# A helical minibinder against a Streptomyces acyl carrier protein

The binder covered a long, largely helical surface of a Streptomyces acyl carrier protein, rich in aliphatic and aromatic side chains, with charged residues scattered among them.

Target sequence: MLCHSASVTETEMMQRVIAILTQAKVTADGLSEDEAFEDLNSDTQLIGQLIRETLDFDSIVVGSNDPQDVANAVADALTERVGLLASCFVAAFVHLASHYDAGDGSSARVLQQFALAWELDESD

Starting binder, 80 residues: MSKKDKSFLQLILKIFFKVLEQFKDEVVELLEELKDEFSSDDDNDEIDEIFDDVEDEVDDKFDEAAEDFFEAFVSEIDEY

Co-folded model of the target and the binder:
């Protein structure tokens, strides 16, 4: 009856994502998108703190001394945690995009332009 | 207003994919630290291979997840 105490992280994860996005909004005031990203990217305290709090390595419990079991359990646990983090980012983005679309914007076009730019960066 | 909102949406996407990339790097680094703990006497090729294989799988999974999460963004928007 004890394995449910670790599931409290969803609300905390969303709060952490909102805090980063709120700080990004403050940073972006008076800056271009690229300038704001460079400031946030060079300030590893915000992104690095989110990553360390999400990793929470000490909370991973492995009941085996077998190296294969340990490697798999750690990778699975941390992959699951990044899935929760990604879900929170998607939810926040969709919420903000719905307000952008309610005006005269097109968030679908924003995503398509981003996807094209991202794919070109990968192709050398 | 909506031009600033466009720039903010683009910023969020950049932040998200940077977070994914850095999280992957930290997972691999943690797996490397565990590998060193298990192979402290330097003669454990089997242990090194176990952790290297899992690290490769993590790299592959995160690369696939970045593409899948990007497609999930598009799918969630299209429902509106």

The binder's first helix ran from target Y100 and F93, past F37 and I51, to P67. Its second returned along target A71, V82 and A86.

Structures and binding changes alike were computed, not measured, the changes reflecting how a model rated each variant's interface. Each trial edited the best design so far, called the reference, and was compared with it.

## Trial 1: L11E/K18N/I50W

Put simply, L11E/K18N/I50W made the binder stick less tightly in the prediction. Binder L11 had nestled among target A24, A36, F37 and L40, whereas glutamate only grazed L40. Binder N18 made no lasting contact, and W50 traded target P67 for N72. A charge in a nonpolar hollow was a plausible cause, though not tested alone.

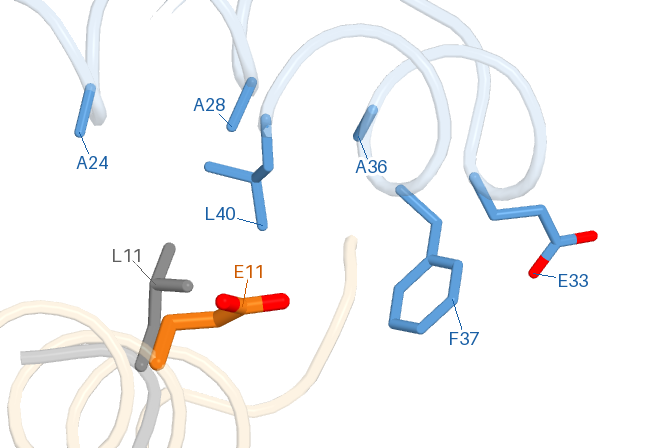
Binder L11E near target A24, A36, F37 and L40, with the old side chain gray, the new one orange and target residues blue. These views use one predicted model apiece and draw its polar contacts as dashes; the text goes by what most predictions agree on, which may be fewer bonds.

## Trial 2: D5W/K18L/F51Y

The binder was modified through D5W/K18L/F51Y, and its predicted affinity held about steady. Its W5 added target L96 and H99, and Y51 hydrogen-bonded to the backbone of target P67. Binder L18 gave up target F37 and N41, perhaps offsetting these gains. The starting design remained the reference.

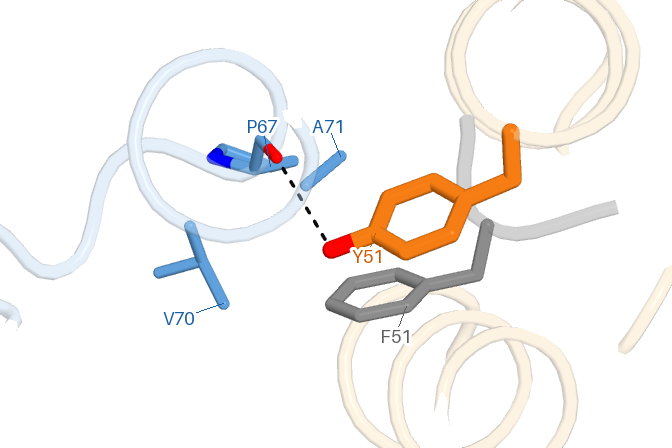
Binder F51Y beside target P67, V70 and A71.

## Trial 3: F8N/F38V/F70L

F8N/F38V/F70L greatly weakened predicted binding. Binder F8 had rested on target L21, A24 and K25, none of which the small, polar asparagine held. Binder V38 exchanged target V70 for A71, L70 left target A115, and the whole binder shifted. The lost rings may have helped seat it.

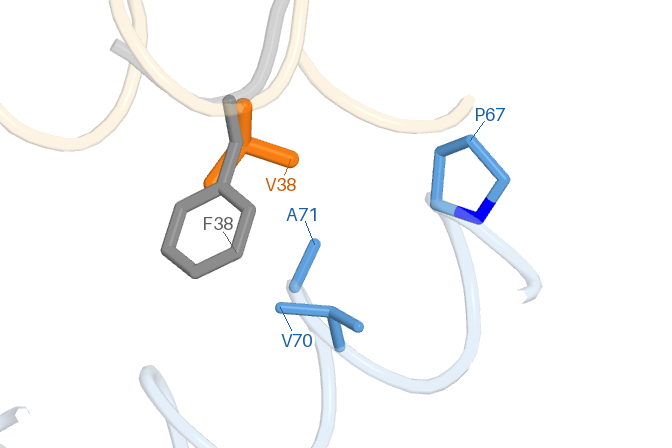
Binder F38V near target P67, V70 and A71, with the old binder laid onto the new pose.

## Trial 4: S7Y/Q22M/E67H

Modelled engagement of the target by the S7Y/Q22M/E67H variant persisted roughly unchanged. Binder M22 added target I47, while Y7 and H67 made little or no contact. Binder K14 lost its salt bridges to target E33 and D34, suggesting that these were dispensable. The edits were not kept.

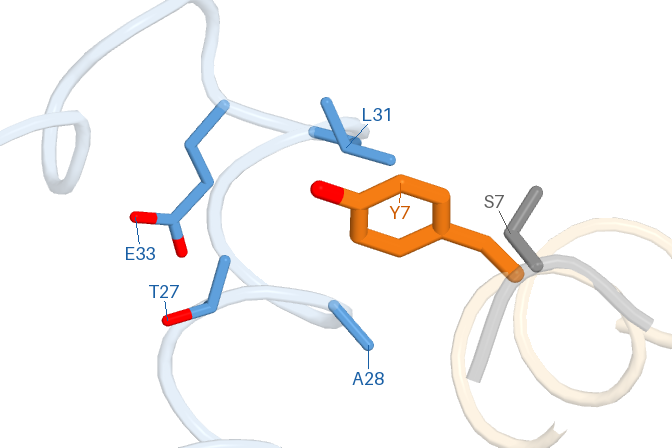
Binder S7Y near target A28, L31 and E33.

## Trial 5: S2Y/Q10Y/D78V

Bearing S2Y/Q10Y/D78V, the binder was predicted to bind with much the same strength. Its Y10 reached target F114 and V78 met target A108, while Y2 found no stable partner. These peripheral additions brought no net benefit, and the reference stood.

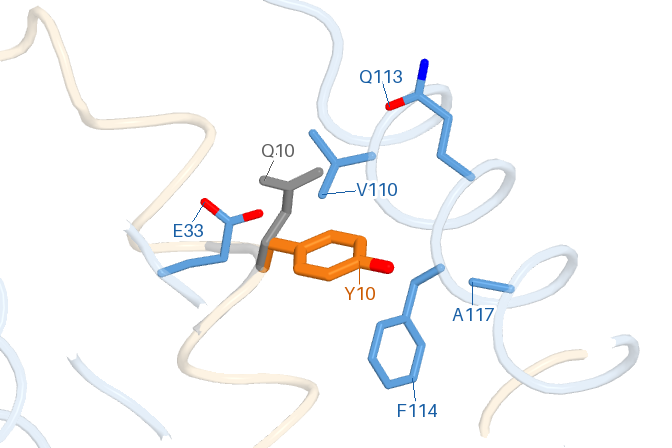
Binder Q10Y near target E33, V110 and F114.

## Trial 6: K6Y/I15L/Q22W

Put simply, K6Y/I15L/Q22W left the binder sticking much as before in the model. Its Y6 moved from target Y100 to R109 and V110, and L15 exchanged target F89 for F37. Binder W22 spread across target T44, I47, G48 and I51, yet this wider coverage did not displace the reference.

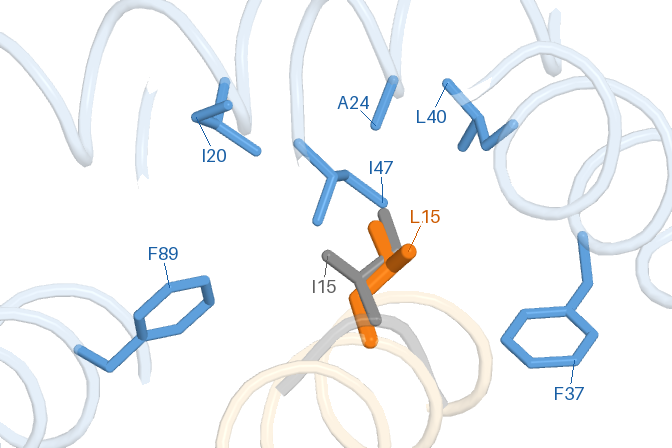
Binder I15L among target F37, L40 and F89.

## Trial 7: Q10R/L20M/V27S

Once the binder was modified through Q10R/L20M/V27S, its predicted affinity rose. In the first helix, L20 had only brushed target V82, while the longer, flexible methionine lay against both V82 and L85. Binder R10 stayed beside target E33, offering a complementary charge though no salt bridge, and S27 retained target L78. Better filling or charge matching may have helped. All three edits entered the reference.

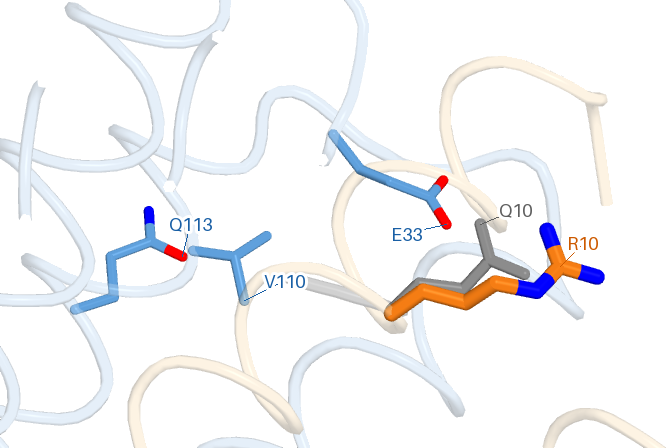
Binder Q10R near target E33, V110 and Q113.

## Trial 8: L11V/F38W/V54I

L11V/F38W/V54I sharply weakened computed binding. The shorter binder V11 kept target L40 but lost A24, A36 and F37. The enlarged binder residues W38 and I54 kept their former partners. As in trial 1, poor filling at binder position 11 was a likely contributor, although crowding at the other sites remained possible.

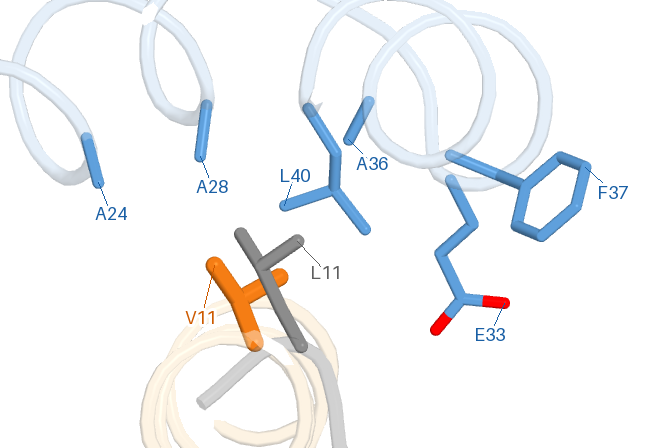
Binder L11V near target A24, A36, F37 and L40.

## Trial 9: K18L/D42F/V54A

Predicted engagement of the target by the K18L/D42F/V54A variant intensified. Binder L18 replaced a hydrogen bond to target N41 with packing across F37, N41 and I47. In the binder's connecting loop, F42 met target P67, where aspartate had made no lasting contact, while A54 drew back from target A71 and A75. Aromatic rings pack well against proline, and K18L had appeared in neutral trial 2, so F42 was a plausible but unproven contributor. This variant became the reference.

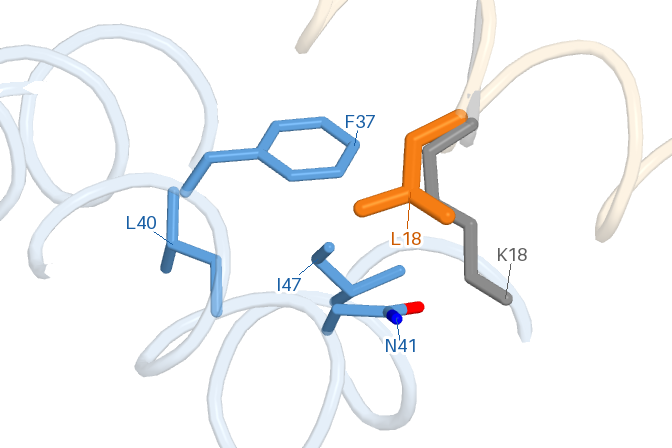
Binder K18L among target F37, L40, N41 and I47.

## Trial 10: I50M/F51M/I77V

Bearing I50M/F51M/I77V in its second helix, the binder was predicted to bind far less strongly. Its M50 lost target P67, M51 retained target A71, and V77 lost a marginal touch on target F93. Replacing two firmly shaped neighbours with flexible methionines may have loosened this end of the interface.

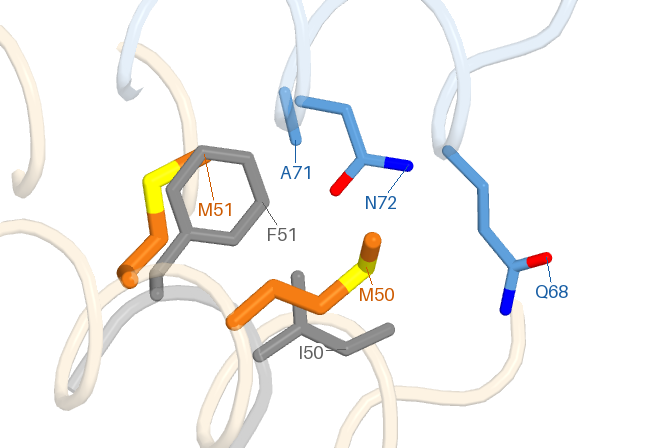
Binder I50M/F51M near target Q68, A71 and N72, with the old binder laid onto the new pose.

## Trial 11: D5K/L30K/E76M

In plain terms, D5K/L30K/E76M loosened the binder's predicted hold. Its K5 stayed on target Y100, and M76 removed a like-charge pairing with target D101 while adding V94 and S98. Binder K30, however, lost target L78 and brought a charge to a nonpolar patch, which may have outweighed that relief.

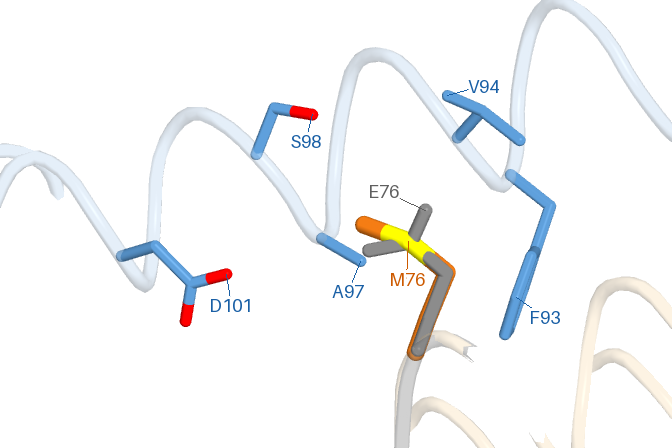
Binder E76M near target F93, V94, A97, S98 and D101.

## Trial 12: Q22R/F23A/K61V

The binder was altered through Q22R/F23A/K61V, and its computed affinity fell. Its F23 had spanned target I51, T54, L55, R81, V82 and L85, whereas alanine reached only I51. Binder R22 gained a hydrogen bond to target N41, and V61 kept target T79 and V82. The space vacated by the ring was the likeliest cost.

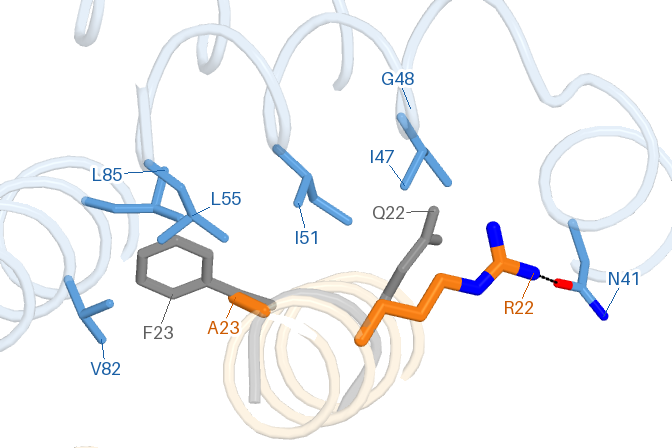
Binder Q22R/F23A near target N41, I51, L55, V82 and L85.

## Trial 13: K14M/V19T/M20R

K14M/V19T/M20R weakened modelled binding severely. Binder M14 lost target F37, R20 lost target L85, and T19 moved from target I47 and F89 to I51 and L85. A hydroxyl and a charge probably suited this hydrophobic centre poorly, since it offered little to replace the water around them.

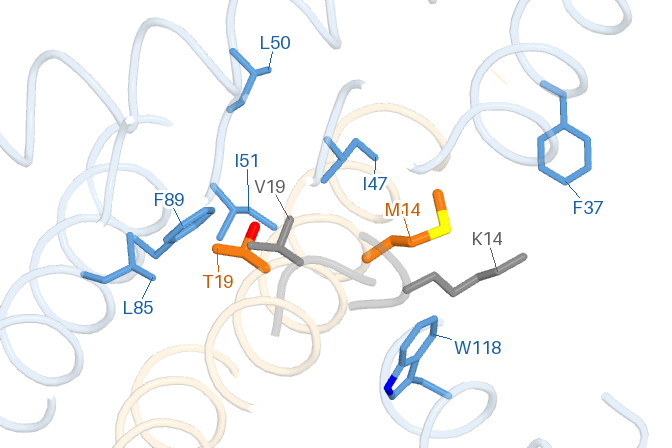
Binder K14M/V19T near target F37, I47, I51, L85 and F89.

## Trial 14: I50M/E57Q/F62G

Engagement by the I50M/E57Q/F62G variant was predicted to remain about level. Binder Q57 turned a like-charge pairing with target D76 into a hydrogen bond, while G62 nearly lost target V82, so the effects may have cancelled. Binder M50 kept target P67 and Q68, suggesting that I50M alone did not explain trial 10. The reference was retained.

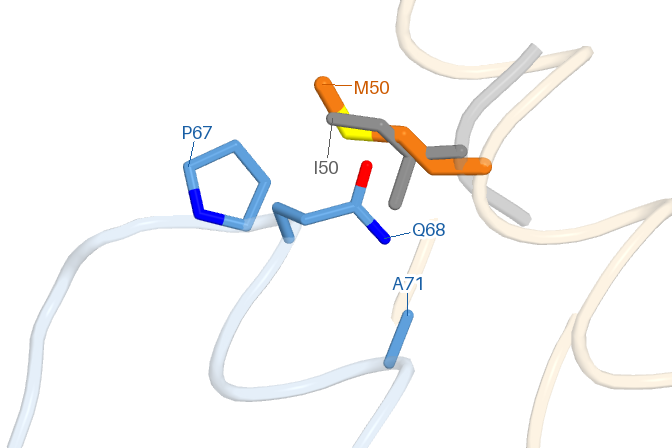
Binder I50M beside target P67, Q68 and A71.

## Trial 15: D5H/S7R/Q22R

Carrying D5H/S7R/Q22R, the binder was expected to bind less strongly. Its H5 and R22 retained target Y100 and I51, respectively. Binder R7 exchanged a hydrogen bond to target E33 for bonds to the target backbone at A28 and L31. These contacts did not clearly explain the decline.

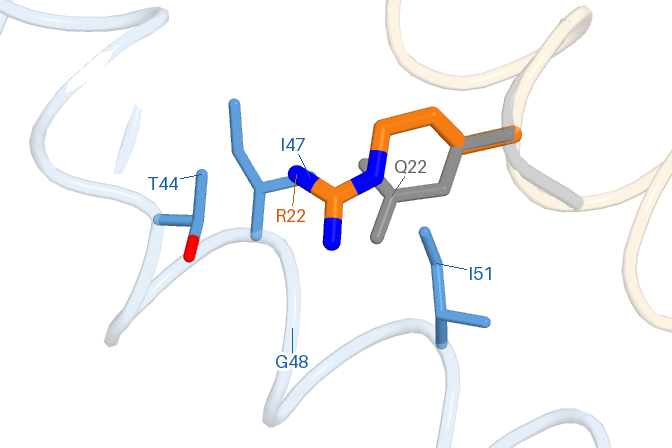
Binder Q22R near target T44, I47, G48 and I51.

## Trial 16: M1F/A65Y/E76A

Put simply, M1F/A65Y/E76A made the binder stick far less tightly in the model. Its F1 retained target A97 and Y100, while A76 lost target A97. Binder Y65 lay against target V82, G83 and A86, where alanine had made scant contact. The ring may have been too bulky, but the contacts left the cause unsettled.

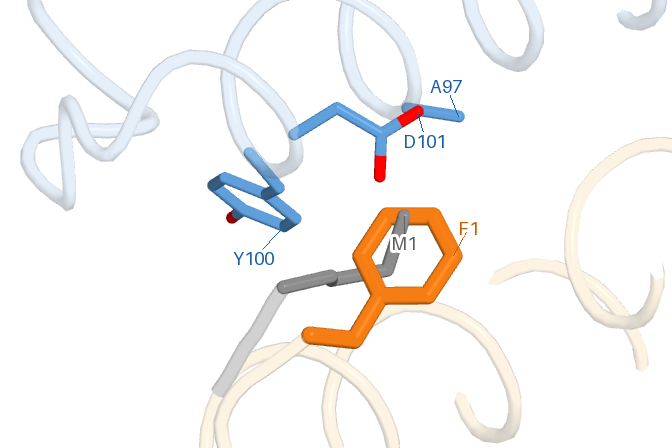
Binder M1F near target A97, Y100 and D101.

## Trial 17: Q22I/L30F/K61V

Q22I/L30F/K61V greatly reduced predicted binding. Binder I22 and V61 kept their partners, while F30 exchanged target L78 for V74. Far away, binder M1 lost target A97 and Y100. The modest local changes did not account for so large a drop.

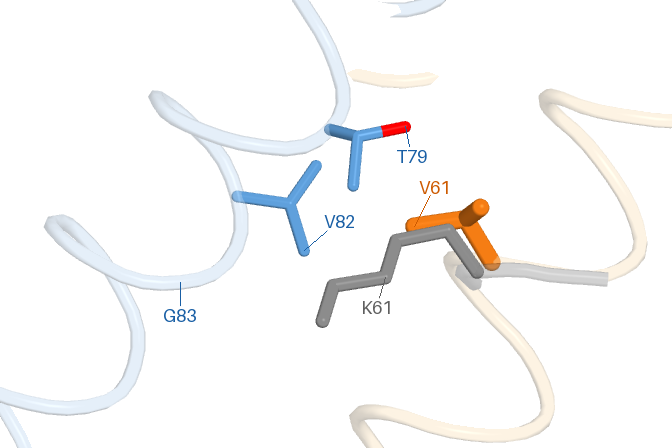
Binder K61V beside target T79, V82 and G83.

## Trial 18: S7Y/L11F/F51I

Computed engagement of the target by the S7Y/L11F/F51I variant waned. Binder F11 spread over target A24, A28, A36, F37 and L40, but Y7 lost the hydrogen bond to target E33 and I51 scarcely reached target A71. Together with trials 2 and 10, this suggested a preference for an aromatic ring at binder position 51.

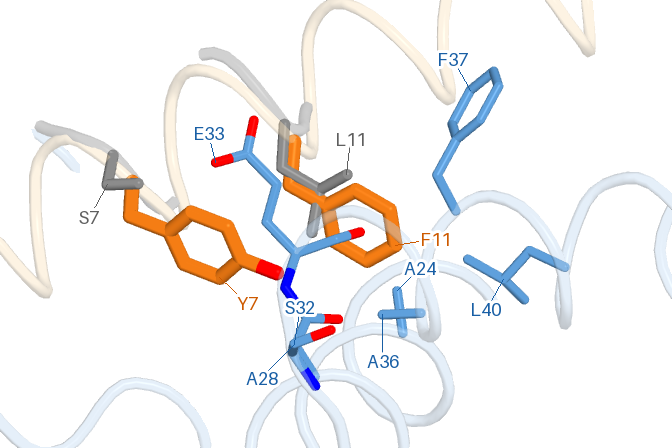
Binder S7Y/L11F near target A24, A28, E33, F37 and L40.

## Trial 19: I12F/L30H/F73S

Bearing I12F/L30H/F73S, the binder bound less strongly in the prediction. Its F12 added target F89, A92 and L96, and S73 still touched target F93. Binder H30 lost target L78, as lysine and phenylalanine had, hinting that leucine's shape mattered as well as its hydrophobicity.

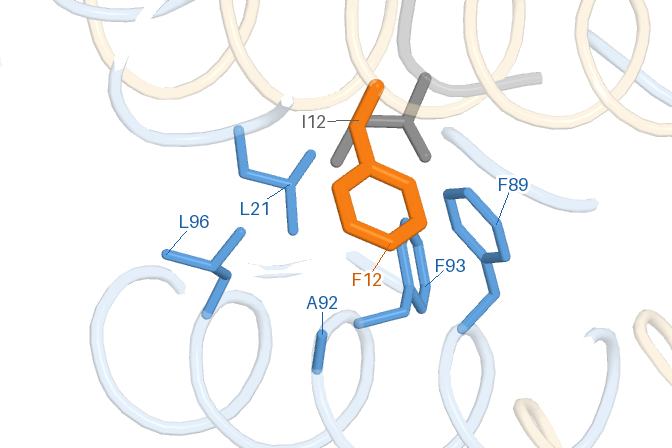
Binder I12F among target L21, F89, A92, F93 and L96.

## The final design

The best design came from trial 9. It carried Q10R/K18L/L20M/V27S/D42F/V54A and was predicted to bind far better than the start.

Final sequence: MSKKDKSFLRLILKIFFLVMEQFKDESVELLEELKDEFSSDFDNDEIDEIFDDAEDEVDDKFDEAAEDFFEAFVSEIDEY

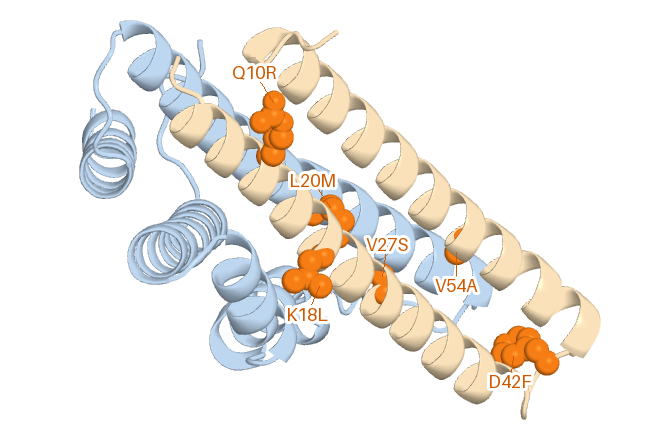
The final complex, with the target pale blue, the binder pale orange and side chains that differ from the start as orange spheres.

## What this target wants from a binder

The predictions favored a continuous, closely fitted nonpolar face, although grouped edits left each positional preference an inference. On the first helix, binder F8, L11, I12, I15 and F16 covered the region around target L21, F37, F89 and F93. Binder L18, V19, M20 and the broad ring of F23 occupied the centre around target I47, I51 and L85, and binder L30 bridged target F57 and L78. Aromatic rings at binder positions 38, 42 and 51 suited target P67 and A71, while the second helix's F69 and F73 met target F93.

The predictions disfavored variants with charges at binder positions 11, 20 or 30, or without the rings at 8, 23 or 51. Extra bulk, as at binder positions 11, 12 and 65, and new peripheral salt bridges were no reliable route to improvement. What the predictions favored was keeping the nonpolar core intact and extending it where contact was sparse, as with binder M20 and F42.